The target is fibroblast growth factor 1 isoform X1 from Anabrus simplex.

Target sequence: MSTRSCVTVFVLLLSRLCIDRFEFTSGEWPQPVREGNPHFNRRLQLVSETGYYLTILPNGHVKGADEDSDPYTILDVLAAGVGKVKLRGVETGLYLAMDDRGILYGSDDHQDGSTVFIERPFAQYNTYESKEHRGWFVAIRKNGTAKPGPHTKLSQKSTKFLPVRGD

Starting minibinder sequence: DLQKLFAEAEKAIKAGRDLLKAKKKTMPKQRDVKFNLLEAIHNLEKAAPDNPRARAYIAQQKEIVRKISEEMRASQ

Backbone model:
């Protein structure tokens, strides 16, 4: 992939109109994504720029972890429409969700709209904006706790995640 | 610019090796050094996954990450 190919073109706030095609990804379809889908289900960990692995615990708590071998840090990234994803903890089967107060939690209801996030690149990182609560982002604080959506901004390290493929 | 990414990998490797030699370590410092290694790995994997020199840097960085993770576990 060429060093030049990716960068400057993407900042378009353009509509979907025809511009969206570009990355072109494929479908514009907002279709339910089958678990283990052919997107190769992008099994990975997400490490915040604050240095923590995003974790969905069995009791539904969401936090950061330091331990890269912690099974609760392993996620499937499932497509949920163009530029949209769901993030499912592999060990728990719970989907990352954000409630009306901006609190992150693990949900067992994959059809819940609170589980849909808009995934956008930001340099080498990704950000995850709640679809239902635009302007609120997934974030892990420097102390490892989840940051409530209302306190999140794209300028913060806490909202930027580096995707790391597991071995 | 692959040359820049190699330089960043070398810097991350040096920082990681220095940290492993250090007698006193703090979790915030370990976390920061580990993150910089992960970032350098990611950038090389994205830019030049089949380049033999990039693969060598990635392998070195992954081993350092593993050792830092072991030390972080032991210091809990």
């Amino acid at each position: 992939m060429s060093t030049r190919s990716c960068v400057t073109v993407f900042v378009l706030l353009l509509s979907r109109l025809c511009i969206d095609r570009f990355e072109f990804t494929s479908g514009e379809w907002p279709q339910p994504v089958r678990e283990g889908n052919p997107h190769f289900n992008r099994r990975l960990q997400l490490v915040s720029e604050t240095g923590y692995y995003l974790t969905i615990l069995p009791n539904g708590h969401v936090k950061g972890a330091d331990e890269d071998s912690d099974p609760y840090t392993i996620l499937d990234v499932l497509a949920a429409g163009v530029g949209k994803v769901k993030l499912r903890g592999v060990e728990t089967g719970l989907y990352l969700a954000m409630d009306d107060r901006g609190i992150l939690y693990g949900s067992d209801d994959h059809q819940d709209g609170s589980t849909v996030f808009i995934e956008r690149p930001f340099a080498q990182y990704n950000t995850y904006e709640s679809k239902e609560h635009r302007g609120w982002f997934v974030a892990i604080r420097k102390n490892g706790t989840a940051k409530p959506g209302p306190h999140t901004k794209l300028s913060q390290k806490s909202t930027k995640f580096l995707p790391v493929r597991g071995d | 610019d692959l040359q820049k990414l190699f330089a960043e990998a070398e810097k991350a490797i040096k920082a990681g090796r220095d940290l492993l030699k250090a007698k006193k370590k703090t979790m915030p410092k370990q976390r920061d050094v580990k993150f910089n290694l992960l970032e350098a790995i990611h950038n090389l994997e994205k830019a030049a996954p089949d380049n033999p020199r990039a693969r060598a840097y990635i392998a070195q960085q992954k081993e350092i990450v593993r050792k830092i993770s072991e030390e972080m576990r032991a210091s809990q």

All structures and outcomes here were predicted by computer, and none has been tested experimentally.

## Design 1: Leu38 to Gln

Leu38, in the binder's second helix, only grazed the target's Val47, Tyr53 and Leu162. With Gln in its place, the design ranked far below the starting sequence, which remained the current lead. The model could no longer place the binder with confidence. Those target residues form a largely hydrophobic patch, where a polar amide would probably give up water without finding good partners.

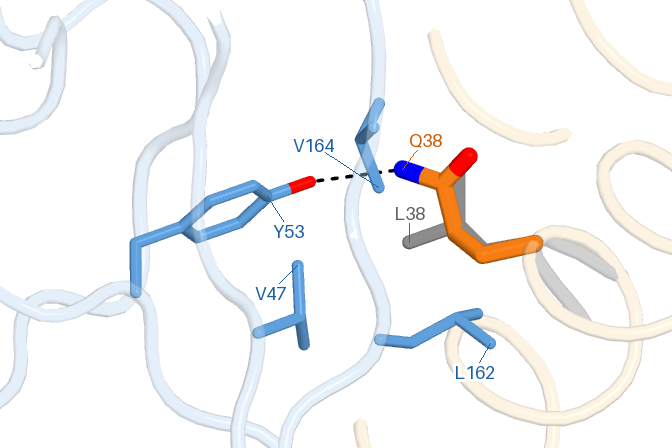
Leu38 to Gln near the target's Val47, Tyr53, Leu162 and Val164, with the old side chain gray, the new one orange and target residues blue. The close-ups each come from a single predicted structure, whose polar contacts are dashed; the discussion ignores those that don't recur across predictions.

## Design 2: Arg31 to Gln

The binder's Arg31, also in helix 2, lay against the target's Gly51 and Tyr52, hydrogen-bonded to Tyr52 and formed a salt bridge with Asp66. Changing it to Gln was predicted to impair binding severely. No reliable binding arrangement emerged. Gln is shorter and uncharged, so it probably could not serve both the tyrosine and the aspartate as Arg had.

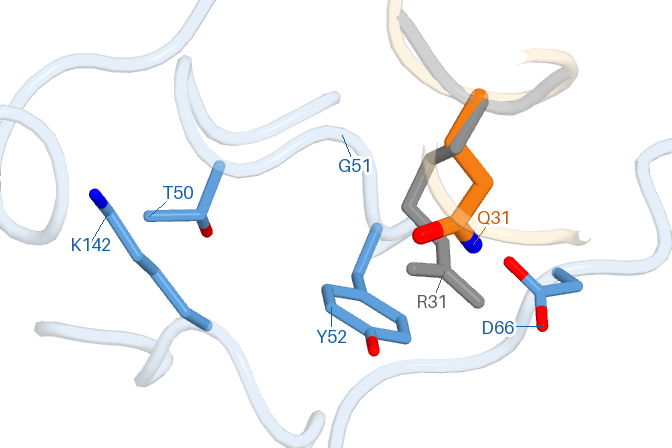
Arg31 to Gln, overlaid on the earlier pose, with the target's Gly51, Tyr52 and Asp66.

## Design 3: Phe35 to Leu

Phe35 in binder helix 2 rested on the target's Val47, Glu49, Tyr125 and Leu162. The Leu version came out ahead in the prediction and became the current lead.

Leu35 kept close contact only with Glu49. Elsewhere, the binder's Lys34 lost its salt bridge to the target's Asp68, while the binder's Glu39 left the target's Gln124 and sat near the like-charged Glu49. These contacts do not explain the gain, though a smaller hydrophobic side chain may have let the helix settle more comfortably.

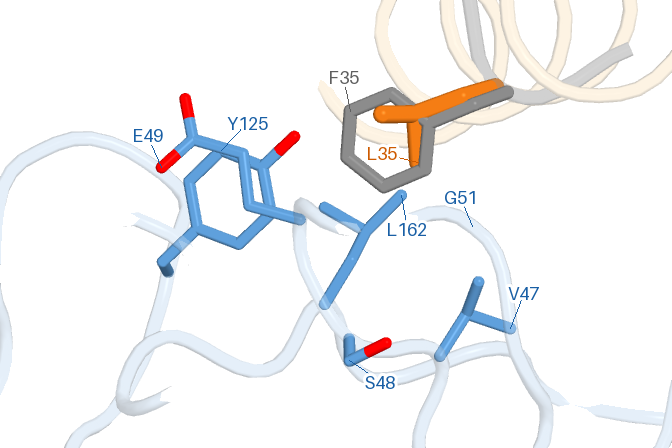
Phe35 to Leu among the target's Val47, Glu49, Tyr125 and Leu162.

## Design 4: Ser69 to Pro

Ser69, in the binder's third helix, hydrogen-bonded to the target's Asp68. Pro here ranked much lower than the current lead. It touched the target's Glu67 instead, and the binder's Met72 and Arg73 lost their packing against the target's Asp66 and Glu67, respectively. Proline has neither a hydroxyl nor a backbone NH, so it probably both removed the hydrogen bond and distorted the helix.

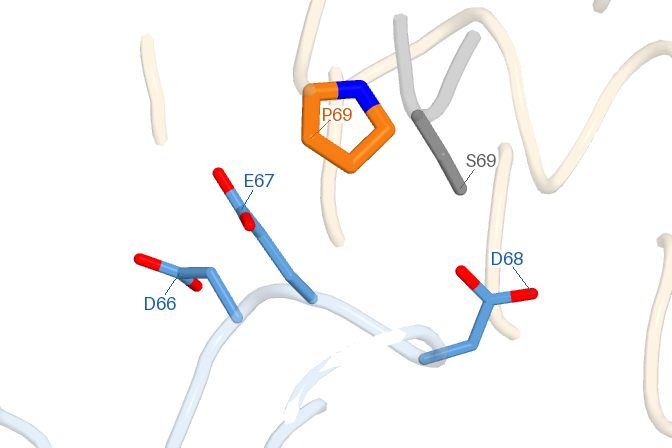
Ser69 to Pro beside the target's Asp66, Glu67 and Asp68.

## Design 5: Ala22 to Ser

Ala22 sat in a binder loop and had no lasting contact with the target. Swapping it for Ser left the ranking essentially unchanged, and the edit was not kept. Ser22 stayed clear of the target too, so its hydroxyl presumably had little to affect.

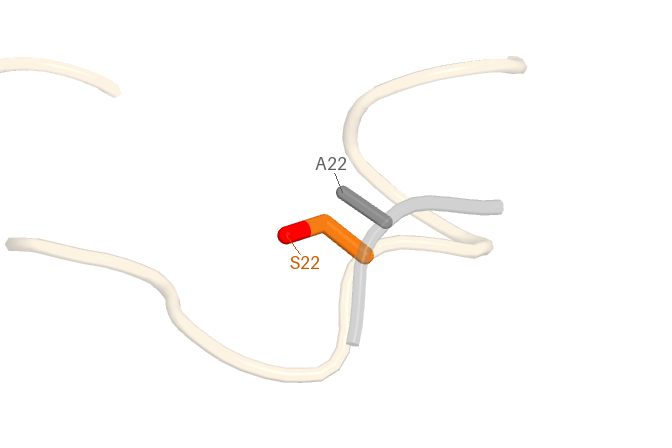
Ala22 to Ser, with no target residue near enough to draw.

## Design 6: Leu35 to Gln

In the current lead, the binder's Leu35 leaned against the target's Glu49. Gln at this position made the design far less likely to bind, by the model. The binder had no well-defined position on the target. Since Phe and Leu both supported a complex and Gln is close to Leu in size, hydrophobic character was probably what mattered.

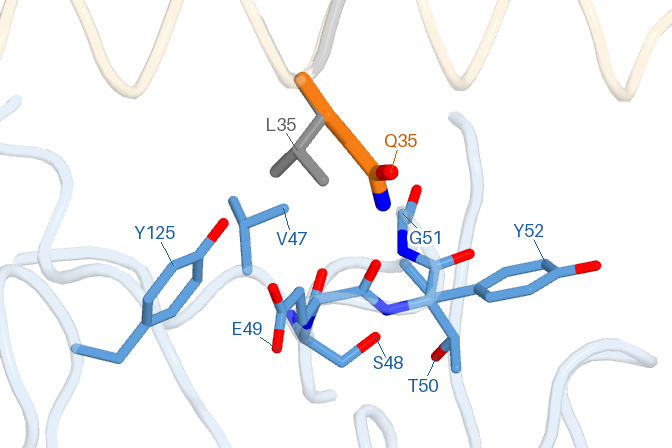
Leu35 to Gln, overlaid on the earlier pose, with the target's Val47, Glu49 and Tyr125.

## Design 7: Val65 to Asn

Val65 in binder helix 3 just brushed the target's Asp68. The design carrying Asn came out behind in the prediction. Although Asn can donate hydrogen bonds, it formed no persistent contact with the target. Losing so light a touch hardly explains the drop, and an effect on the binder's own structure is possible.

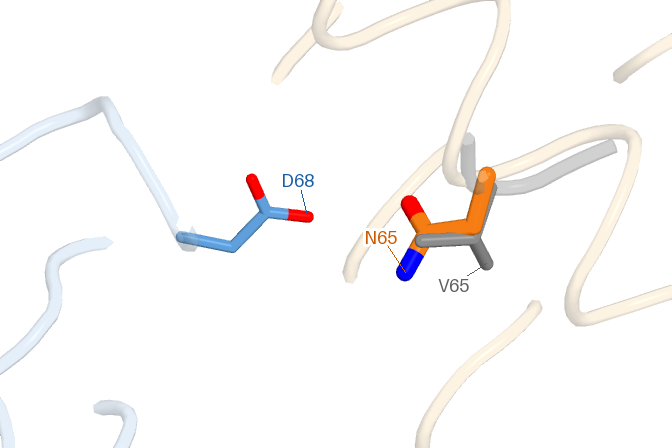
Val65 to Asn near the target's Asp68.

## Design 8: Val65 to Leu

The same binder valine, lightly touching the target's Asp68, was next changed to Leu. This design ranked lower than the current lead, and Val stayed. Leu65 also made no regular contact with the target. Leu is hydrophobic and favors helices, so neither polarity nor helix preference accounts for both results. The compact, branched shape of Val may simply have fitted better.

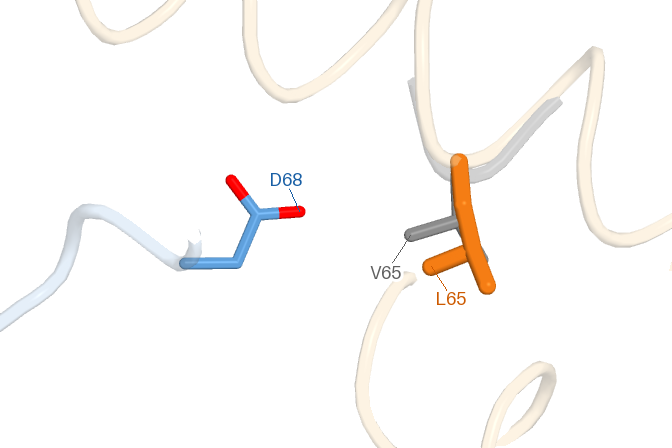
Val65 to Leu near the target's Asp68.

## Design 9: Met72 to Ser

Met72, farther along binder helix 3, lay against the target's Asp66. Replacing it with Ser was predicted to impair binding. Ser72 did not stay in touch with the target, although the binder's Met27 now met Asp66 and its Arg73 hydrogen-bonded to the target's Ser69. Those additions apparently did not make up for the reach of the long methionine.

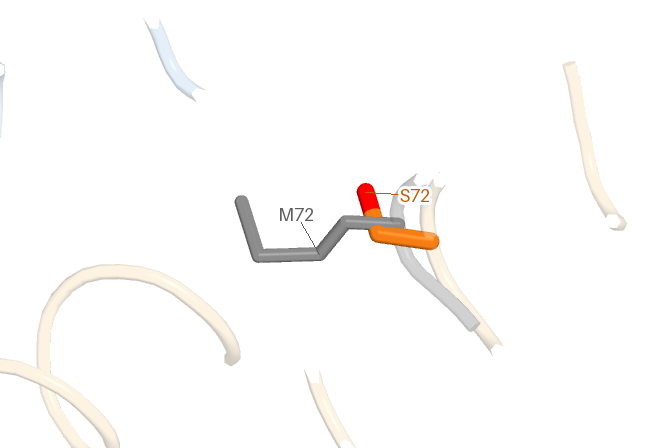
Met72 to Ser, with the old binder overlaid on the new pose and no target residue near enough to draw.

## Design 10: Lys23 to Pro

The binder's Lys23 belonged to a loop and had no consistent partner on the target. With Pro there, the prediction came out about level, and the current lead was unchanged. Pro23 likewise stayed off the target. Unlike position 69, this site lay outside both the helices and the interface, which probably explains why it tolerated proline.

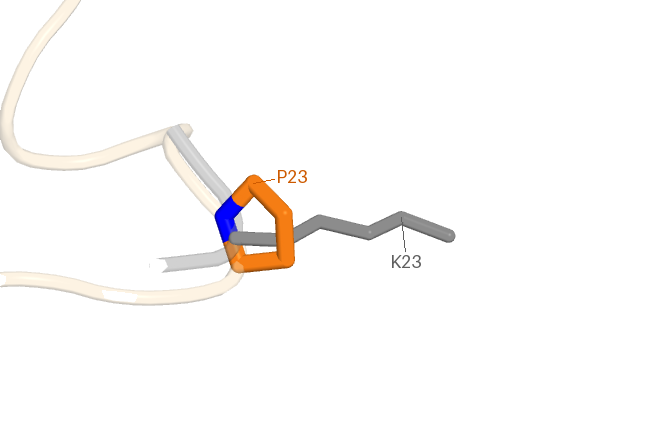
Lys23 to Pro, with no target residue near enough to draw.

## Design 11: Lys34 to His

Lys34 in binder helix 2 hydrogen-bonded to the backbone of the target's Asp66. The His variant fell far behind in the prediction. His34 lay against the target's Tyr53 and hydrogen-bonded to it, but the bond to Asp66 was gone. The binder's Leu38 also slipped off the target's Val47, while its Arg73 gained a hydrogen bond to the target's Ser69. A shorter, mostly neutral ring was probably a poor match for the acidic loop around Asp66.

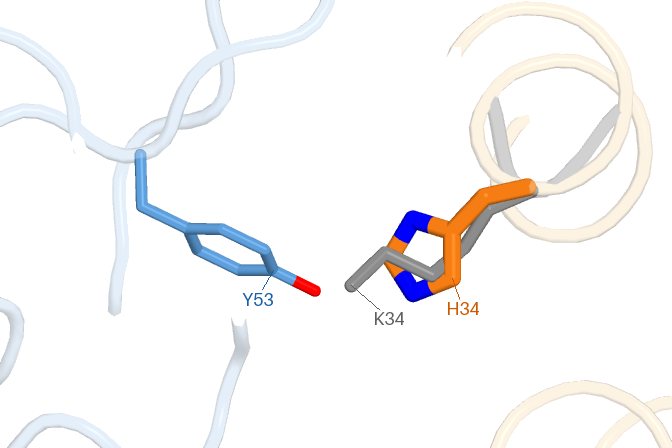
Lys34 to His beside the target's Tyr53, with the old binder overlaid on the new pose.

## Design 12: Lys34 to Asp

Here the binder's Lys34, with its hydrogen bond to the backbone of the target's Asp66, became Asp. By the model, binding was much less likely, and Lys was retained. No trustworthy pose was found. The edit put a short, negative side chain near the target's Asp66 and Asp68, probably trading attraction for repulsion.

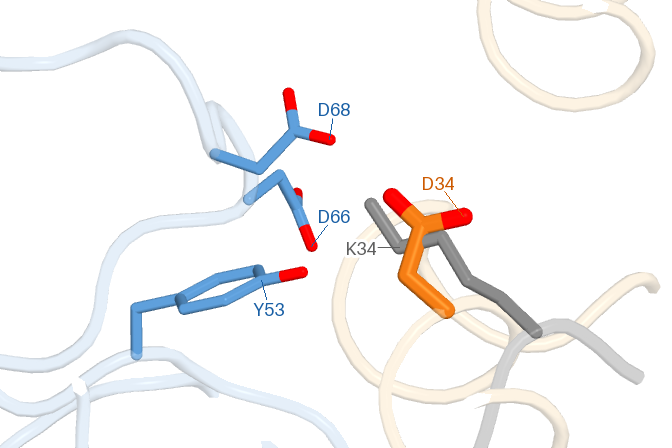
Lys34 to Asp, overlaid on the earlier pose, with the target's Tyr53, Asp66 and Asp68.

## Design 13: Glu39 to Lys

Glu39 in binder helix 2 rested on the target's Tyr125 and hydrogen-bonded to it, but also sat close to the target's negative Glu49. Reversing the charge with Lys made no real difference to the ranking, so Glu stayed. Lys39 lay along the target's Tyr125 and Leu162, and the binder's Met27 settled against the target's Asp66. Relief of the repulsion may have roughly offset the lost hydrogen bond.

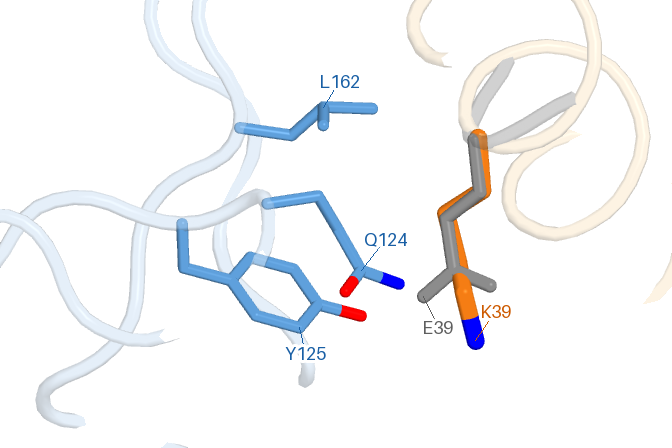
Glu39 to Lys near the target's Gln124, Tyr125 and Leu162.

## Design 14: Met27 to Arg

Met27, early in binder helix 2, made only glancing contact with the target's Asp66. Arg in its place was predicted to improve binding, and this design, which also carried Leu35, became the current lead.

Arg27 formed a salt bridge with Asp66. The binder's Arg31 now pressed against that aspartate as well, while its Leu38 lost packing on the target's Val47. The likely benefit was that a marginal neutral contact had become a charge pair.

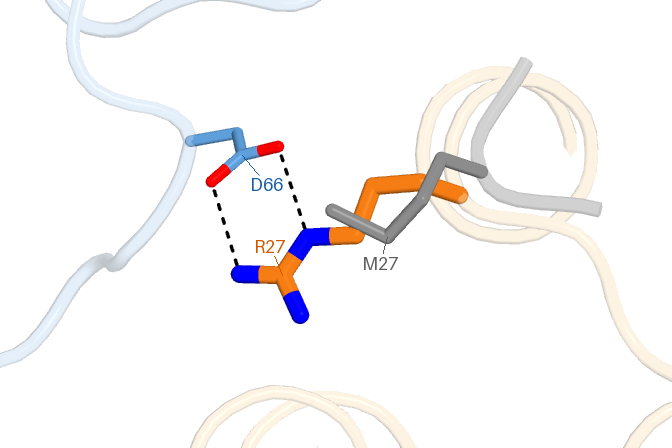
Met27 to Arg beside the target's Asp66.

## Design 15: Arg27 to Leu

The binder's new Arg27, salt-bridged to the target's Asp66, was changed to Leu. The design ranked lower, so Arg remained in the current lead.

Leu27 had no stable target contact. The binder's Arg31 stopped packing against Asp66, and its Arg73 lost a salt bridge to the target's Asp68. The binder's Leu38 returned to the target's Val47 and its Gln76 hydrogen-bonded to Asp66, apparently without compensating. With both Met and Leu ranking below Arg, positive charge seemed to be the useful feature.

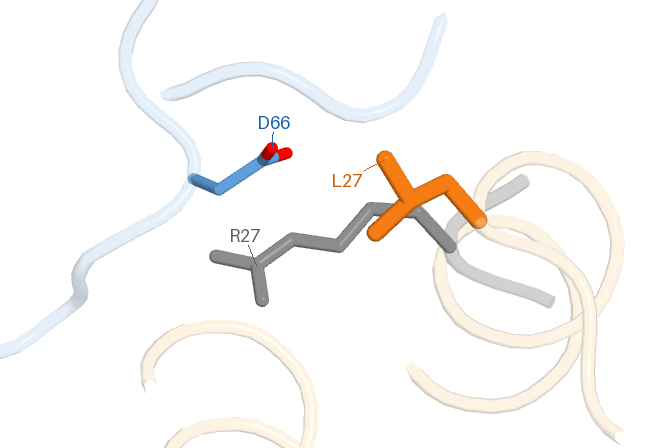
Arg27 to Leu beside the target's Asp66.

## Design 16: Lys34 to Arg

In the current lead, the binder's Lys34 lay against the target's Tyr53 and formed a salt bridge with Asp68. Substituting Arg put the design ahead in the prediction, and it took over as the current lead.

Arg34 kept both contacts and added a hydrogen bond to the backbone of the target's Asp66. The binder's Lys62 gained a salt bridge with the target's Asp167, while its Arg31 lost packing against Asp66. Arg preserves the length and positive charge that His and Asp lacked, and its broad guanidinium group probably let it engage more partners at once than Lys could.

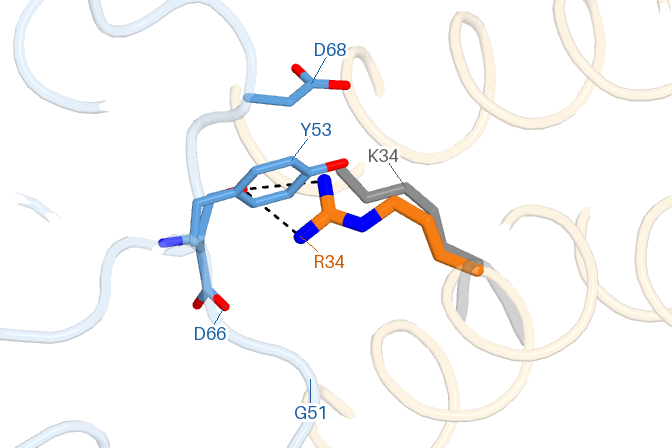
Lys34 to Arg with the target's Gly51, Tyr53, Asp66 and Asp68.

## What this target wants from a binder

Design 16 was the best overall, carrying Phe35 to Leu, Met27 to Arg and Lys34 to Arg. It ranked far above the start, and its interface was predicted with confidence.

Final sequence: DLQKLFAEAEKAIKAGRDLLKAKKKTRPKQRDVRLNLLEAIHNLEKAAPDNPRARAYIAQQKEIVRKISEEMRASQ

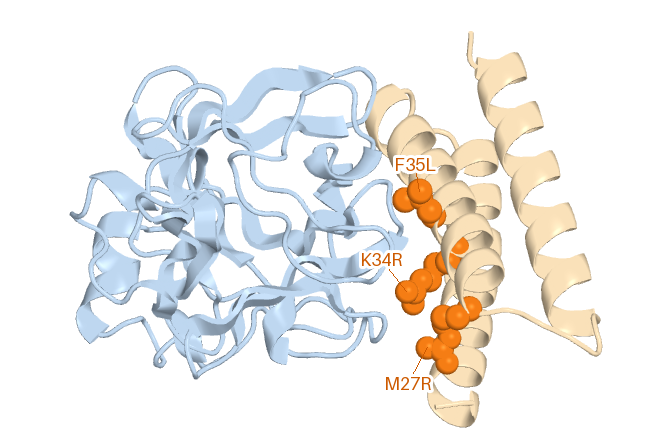
The final complex, with the target pale blue, the binder pale orange and side chains that differ from the start shown as orange spheres.

The predictions favored long, positive side chains facing the target's acidic loop, Asp66 to Asp68. Arg ranked best of the residues tried at binder positions 27, 31 and 34, with Arg31 and Arg34 also lying against the target's Tyr52 and Tyr53, respectively. From helix 3, the binder's Ser69, Met72 and Arg73 met the same loop, though Arg73 was never varied.

Beside these charges, the predictions favored hydrophobic side chains: Leu over Phe at binder position 35, and Leu at 38, which finally rested on the target's Val47 and Val164. The binder's His42, also never varied, lay against the target's Gln124, Leu162 and Pro163. Binder position 39 accepted either Glu or Lys, and loop positions 22 and 23 were indifferent to the edits tried.

The predictions argued most strongly against Gln at binder positions 31, 35 or 38, His or Asp at 34, and Pro at 69. They also disfavored Leu in place of Arg27, Ser in place of Met72, and Asn or Leu in place of Val65.